# Reading a nanobody interface against a PqqD family protein

The starting design is a 115-residue nanobody set against a helix of its target, a PqqD family protein from an unclassified Pseudonocardia.

Target: MGGVTVRPVTGVDARVLDNGWMELHHPGGGALLCNLEETAMWLCLAENGWHVGDAAIRLADAWGCQPWNVRDRMNDWLDGLLAAGLVTHTPK

Starting nanobody: QVQLVESGGALVQPGGSLRLSCAASGFTDPITVVRWYRQAPGKEREWVAGMSGRNGRISYEDSVKGRFTISRDDARNTVYLQMNSLKPEDTAVYYCNVISDDEYWGQGTQVTVSS

In silico complex, binder last:
Amino acid sequence: MGGVTVRPVTGVDARVLDNGWMELHHPGGGALLCNLEETAMWLCLAENGWHVGDAAIRLADAWGCQPWNVRDRMNDWLDGLLAAGLVTHTPK
Amino acid sequence: QVQLVESGGALVQPGGSLRLSCAASGFTDPITVVRWYRQAPGKEREWVAGMSGRNGRISYEDSVKGRFTISRDDARNTVYLQMNSLKPEDTAVYYCNVISDDEYWGQGTQVTVSS
């Protein structure tokens, strides 16, 4: 189940702010502010080929959490990004 | 067979209302995200609204906030887009989009807002 992949929609702009939060902006007007955890999830996904399972394992090690707990939080957050048109699902 | 069938598109006057429906069938995996897109003549398809099934988060493109409402009826596997205070710039083909095991698109329904 580590094969689920998403990716940013073409044209989505990500800007990390001075406080470590991140703005995601889509040319079609969608925007989202990401807190520190969400920013870490985005960056970790980018470093791990946008594979949710792989990113969750890495974050779980860093956060001292169970991988299944991190995966649930990431999937819940990613569903919101999908709903906001900021990422797209890559079929496997 | 997975199918998405949109309905409800029509010609209406500015200020009018329409309710679009998208009936989903044939899905064996849970529907996790539902979205509406639209494509006006000569323009690229654009995201309009979306809803997450797990947490109920709803998002709207800025120009439709306060006028459009996305909803779903899980018992009927149907997604709706209530469109109020319609403007000529809302004229487009509206597409239902569903995420489950894969991403699925409907064929579209035409909405025309004209005097």

Numbering runs sequentially along each chain, and all mutations are in the nanobody. Its Val33 rests on target Asp79, Leu82 and Ala83, while Arg35 and framework Trp47 hydrogen-bond to the backbones of target Leu82 and Ala83, respectively. Nanobody Ser52, Ser59 and Ile99 lie against target Asp79, Ala84 and His89, in that order.

All structures and binding changes here are computed, not measured. Each design is made from and compared with the best so far, called the working design.

## G50N+R54Q+E103M

Problem: What happens with these mutations in CDR2 and CDR3?

Solution: The design is predicted to bind much more weakly, with no reliable pose. Gly50 only grazes target Ala83, Arg54 target Asp76 and Asp79, and Glu103 target Thr88 and His89. Such light contacts leave the cause unclear.

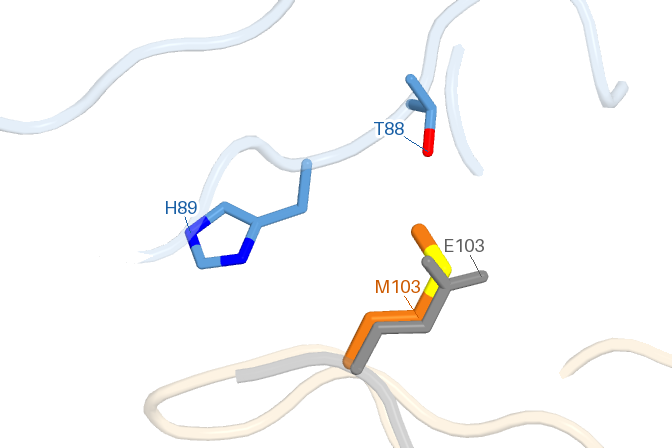
E103M near target Thr88 and His89, overlaid on the earlier pose, with the old side chain gray, the new orange and the target blue. Dashes in these pictures mark polar contacts in a single prediction; only those that persist from model to model count as bonds in the text.

## R35W+S52F

Problem: How do aromatic rings fare in CDR1 and CDR2?

Solution: The model predicts much weaker binding and cannot place the nanobody confidently. Tryptophan may not reproduce Arg35's hydrogen bond to target Leu82, and phenylalanine may crowd target Asp79.

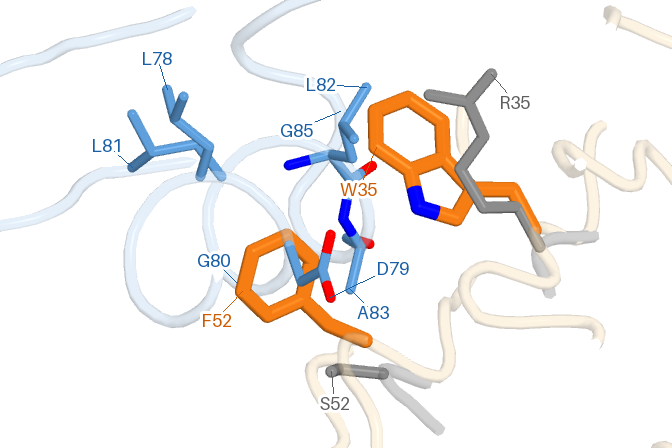
R35W+S52F near target Asp79, Leu82 and Ala83, overlaid on the earlier pose.

## R54S+D102E

Problem: What if one side chain shrinks and another lengthens?

Solution: Predicted binding is about the same. Arg54 and Asp102 only brush the target and their replacements make no lasting contact, so little seems at stake.

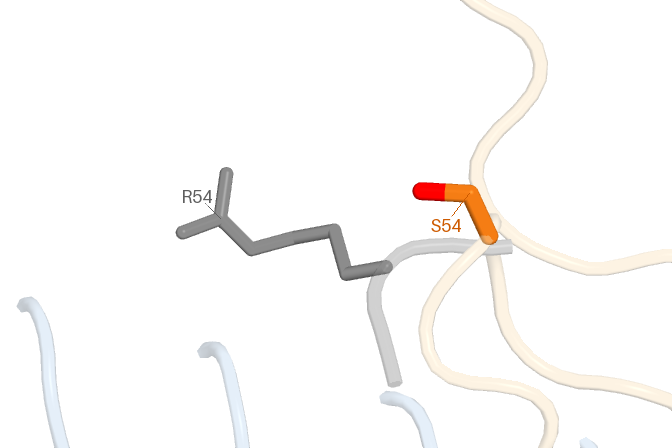
R54S, with the old binder overlaid on the new pose and no target residue close enough to draw.

## V33K+S59Y

Problem: What do a lysine in CDR1 and a tyrosine in CDR2 bring?

Solution: This design is predicted to bind more weakly, and its pose is uncertain. Lysine may suit Val33's partly nonpolar site poorly, or tyrosine may crowd target Ala84.

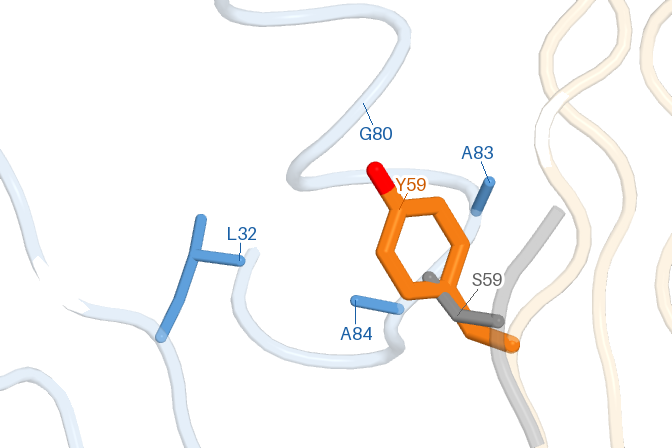
S59Y near target Leu32, Gly80, Ala83 and Ala84.

## R57N+D101S

Problem: Does exchanging two charges for neutral polar groups matter?

Solution: Hardly, by the prediction. Like Arg57, Asn57 merely skims target Gly80 and Ala83, and Ser101 gives up only a faint touch on target His89.

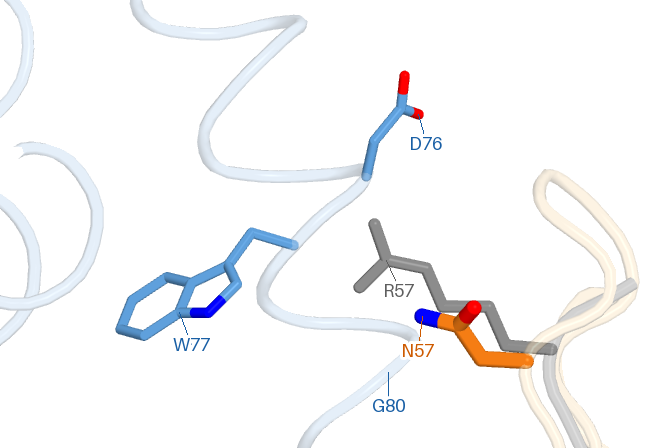
R57N near target Asp76, Trp77 and Gly80.

## G50L+S52R

Problem: What follows from enlarging two small CDR2 residues?

Solution: Binding is expected to be much weaker, and no dependable pose emerges. Gly50 and Ser52 face target Ala83 and Asp79. Arginine complements aspartate in charge, but space may be lacking at either position.

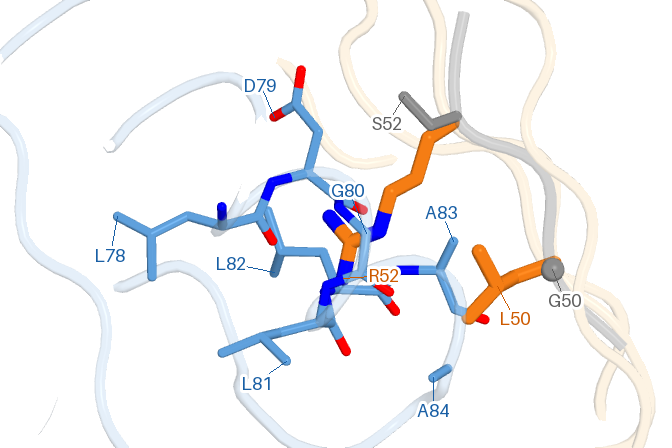
S52R+G50L near target Asp79, Gly80 and Ala83, overlaid on the earlier pose.

## V33Y+R57I

Problem: How does the nanobody respond to tyrosine in CDR1 and isoleucine in CDR2?

Solution: It is predicted to bind much more weakly, without a settled pose. Arg57 has little contact to lose, so suspicion falls on a bulky ring replacing Val33 against the target helix.

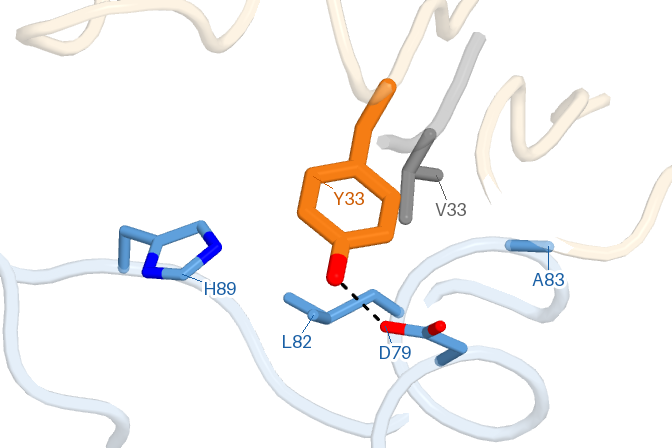
V33Y near target Asp79, Leu82 and Ala83.

## S52A+R57F

Problem: What happens when both CDR2 positions turn nonpolar?

Solution: The design is predicted to bind more tightly and becomes the working design. Ala52 keeps serine's contact with target Asp79. Where arginine only grazed, Phe57 lies against target Leu32, Gly80, Ala83 and Ala84, a nonpolar patch that plausibly suits a flat ring. Nanobody Arg54 also gains a salt bridge to target Asp76. Neither mutation can be credited alone.

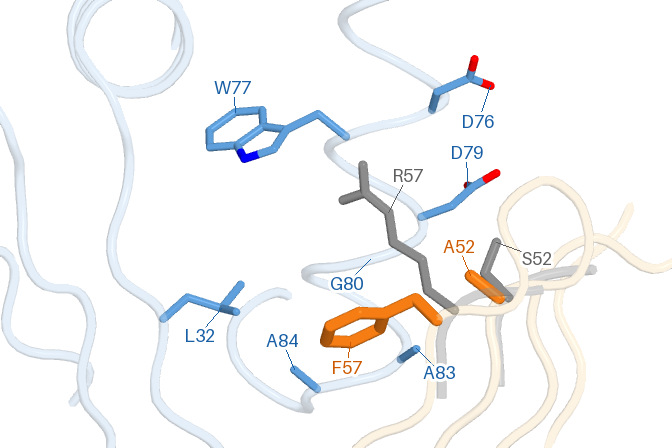
R57F+S52A near target Leu32, Asp79, Gly80, Ala83 and Ala84.

## D102G+E103T

Problem: What does removing two CDR3 acids do?

Solution: Predicted binding is much weaker, with no trustworthy pose. Glu103 now rests on target His89, which Asp102 just touches. Threonine may fall short of it, or glycine may loosen the loop.

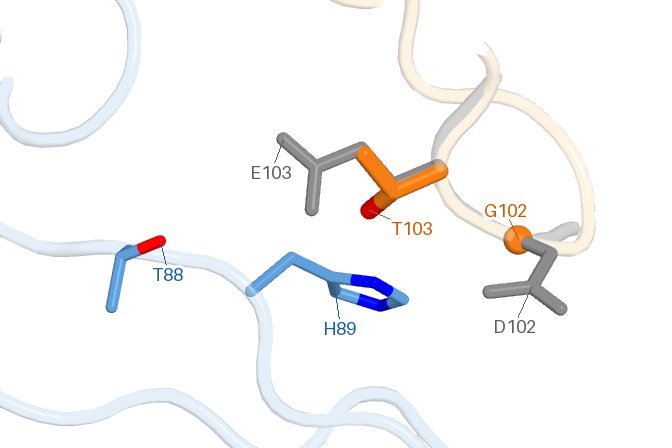
E103T+D102G near target Thr88 and His89, overlaid on the earlier pose.

## T32R+R35K+S59R

Problem: How does this set of basic side chains fare?

Solution: It is predicted to bind more tightly, and all three mutations enter the working design. Arg32 forms a salt bridge with target Asp79, which threonine scarcely reached. Lys35 retains the backbone hydrogen bond to target Leu82 and now also leans on that residue. Arg59, like serine, contacts target Ala84. The new charge pair is a plausible, though not isolated, cause.

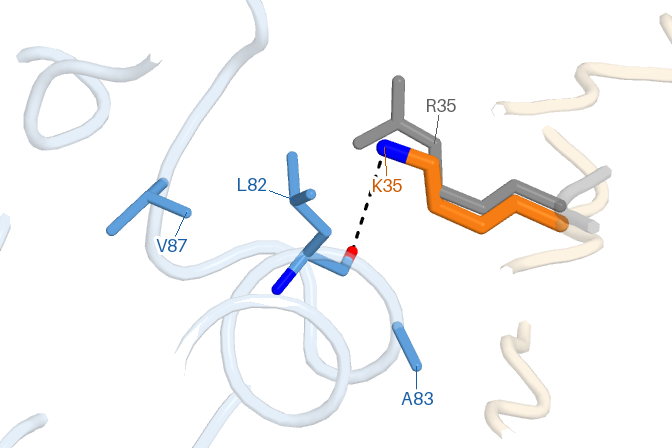
R35K near target Leu82, Ala83 and Val87.

## R32N+K35Y+F57L

Problem: What do asparagine, tyrosine and leucine do at these positions?

Solution: The prediction is much weaker binding and an unresolved pose. Asn32 cannot form a salt bridge with target Asp79, Tyr35 may miss the target Leu82 backbone, and Leu57 offers target Leu32 no ring. Any of these could matter.

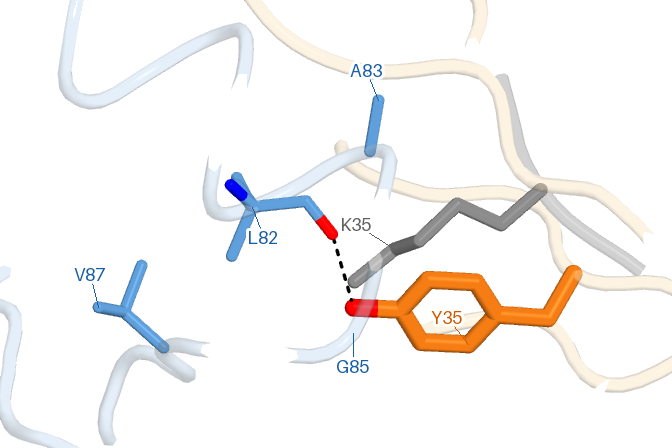
K35Y near target Leu82, Ala83 and Val87.

## V33H+R59T

Problem: What about histidine in CDR1 with threonine in CDR2?

Solution: This pair is predicted to bind much more weakly, with the pose in doubt. Both serine and arginine at 59 contact target Ala84, so the likelier trouble is a polar ring in Val33's place beside target Leu82 and Ala83.

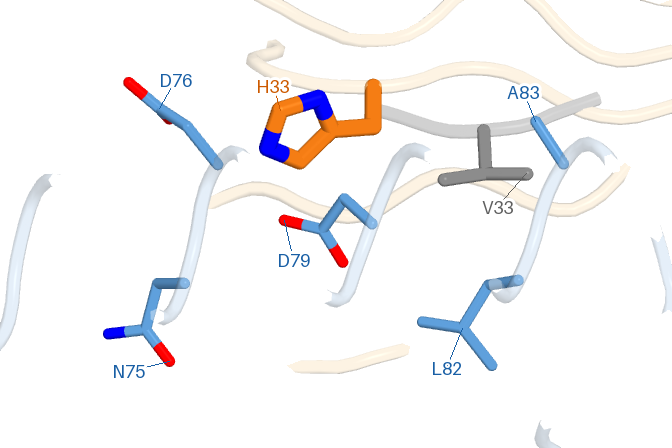
V33H near target Asp79, Leu82 and Ala83.

## G53V

Problem: What does a branched side chain do at this CDR2 glycine?

Solution: The nanobody is predicted to bind more tightly, so Val53 joins the working design. Neither residue contacts the target steadily, so contacts do not explain the gain. Valine might stiffen the loop.

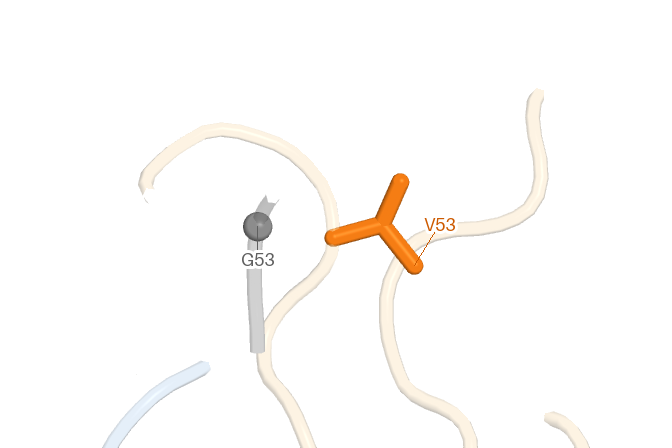
G53V, with no target residue close enough to draw.

## V33R+M51H+A52D

Problem: What if three nonpolar residues become polar or charged?

Solution: Much weaker binding is predicted, and the placement is unreliable. Asp52 may repel target Asp79, and arginine may overfill Val33's site. Met51 only brushes target Ala83, leaving histidine's role unclear.

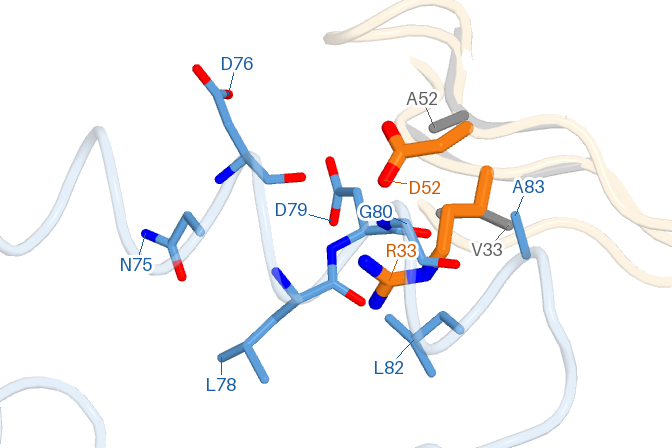
V33R+A52D near target Asp79, Leu82 and Ala83, overlaid on the earlier pose.

## R32T+F57R

Problem: What happens when two starting residues return?

Solution: The design is predicted to bind much more weakly. Thr32 loses the salt bridge to target Asp79, Arg57 abandons target Leu32 and Gly80, and nanobody Glu103 slips off target His89. This suggests that Arg32, Phe57 or both matter.

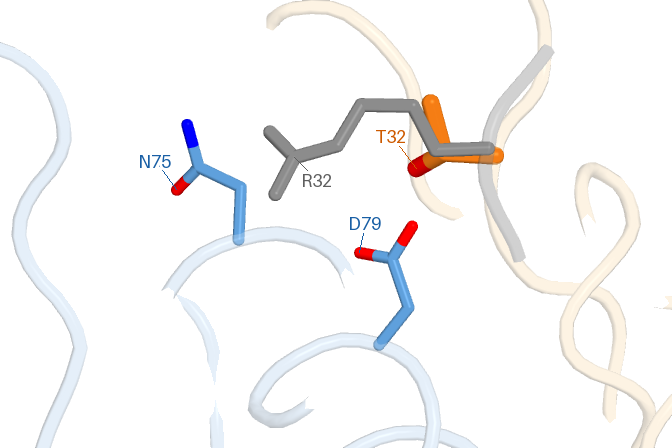
R32T near target Asn75 and Asp79.

## V33K+R54I+F57Y

Problem: How does this combination across CDR1 and CDR2 behave?

Solution: Modelled binding is much weaker, and no clear pose forms. Ile54 cannot keep the salt bridge to target Asp76, lysine again replaces the compact Val33, and Tyr57 may bring a hydroxyl onto the target's nonpolar patch. Their effects cannot be separated.

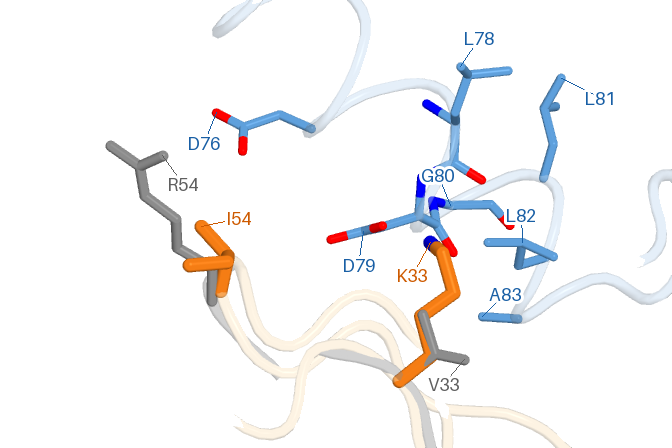
V33K+R54I near target Asp76, Asp79 and Leu82, overlaid on the earlier pose.

## G50V+F57M

Problem: What do two aliphatic side chains offer CDR2?

Solution: The result is predicted to bind much more weakly. Val50 presses on target Ala83, and Met57 covers target Gly80, Ala83 and Ala84 but misses Leu32. The pose shifts: nanobody Arg59 reaches target Ala83, Val33 leaves it, and Lys35 loses its hydrogen bond and packing with target Leu82. The new contacts may come at the expense of better ones.

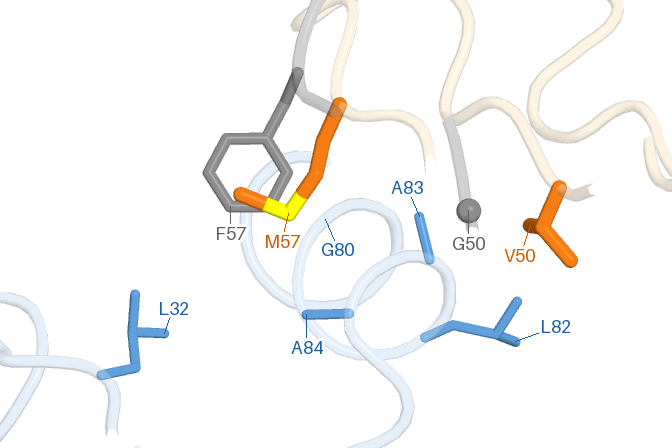
F57M+G50V near target Leu32, Gly80 and Ala83.

## G50Y+D102G

Problem: What if one glycine is removed and another introduced?

Solution: Again the model expects much weaker binding and finds no convincing pose. Tyrosine probably lacks room beside target Ala83, though Gly102, replacing a light contact with target His89, may also contribute.

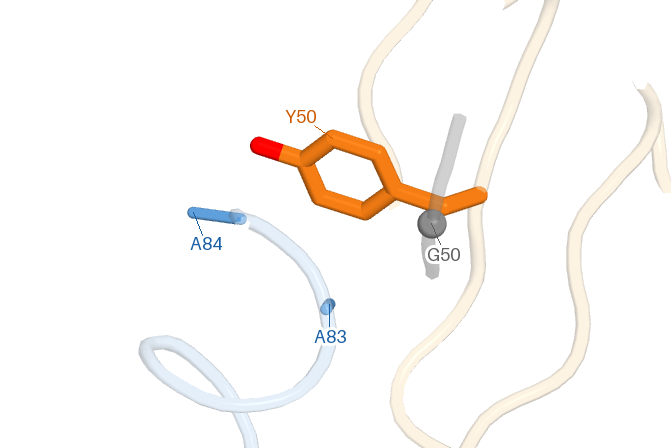
G50Y near target Ala83 and Ala84.

## R59S

Problem: What does restoring this CDR2 serine change?

Solution: Predicted binding is essentially unchanged, and the working design keeps Arg59. Serine still contacts target Ala84, while nanobody Phe57 regains target Ala83. Arginine here therefore seems to add little.

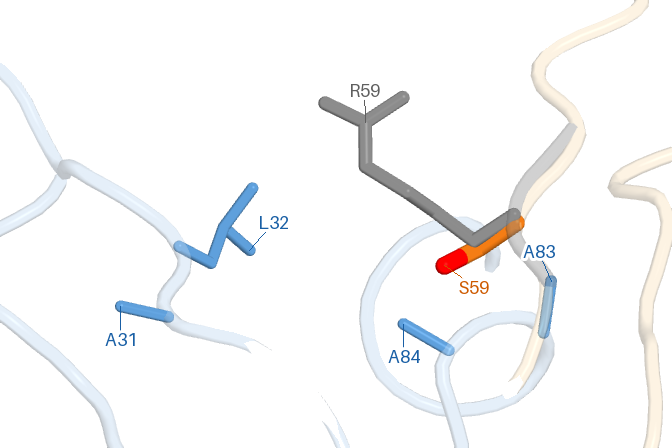
R59S near target Leu32, Ala83 and Ala84.

## What the target wants

The best design overall carries T32R+R35K+S52A+G53V+R57F+S59R. It is predicted to bind much more tightly than the start, with a confidently modelled interface.

Final nanobody: QVQLVESGGALVQPGGSLRLSCAASGFTDPIRVVKWYRQAPGKEREWVAGMAVRNGFIRYEDSVKGRFTISRDDARNTVYLQMNSLKPEDTAVYYCNVISDDEYWGQGTQVTVSS

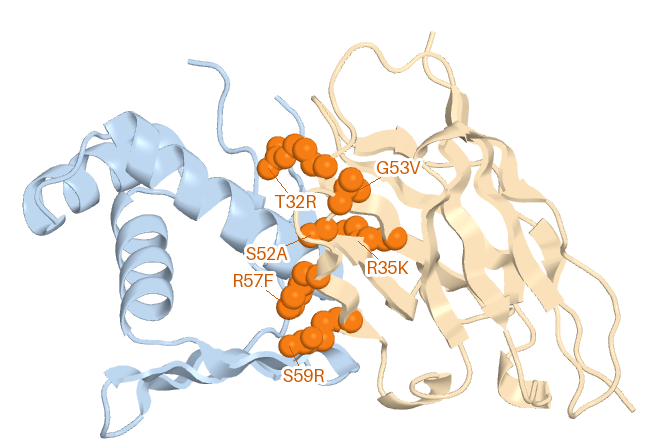
The final complex, with the target pale blue, the binder pale orange and side chains that differ from the start as orange spheres.

The predictions favor a close nonpolar fit along the target helix, flanked by charge pairs. Nanobody Arg32 and Arg54 meet target Asp79 and Asp76, compact Val33 sits on target Leu82 and Ala83, and Phe57 covers target Leu32 and Gly80. Lys35 and Trp47 supply hydrogen bonds to the target backbone, while Ile99 and Glu103 rest on target His89. Valine is favored at nanobody position 53 without direct contact, and 59 accepts serine or arginine.

They also favor glycine at nanobody position 50 and a small, uncharged residue at 52. Avoid larger or charged residues at 33, rings at 35, and replacing Phe57 or stripping the acids from 102 and 103. These cautions come from combined mutations, so each remains an inference.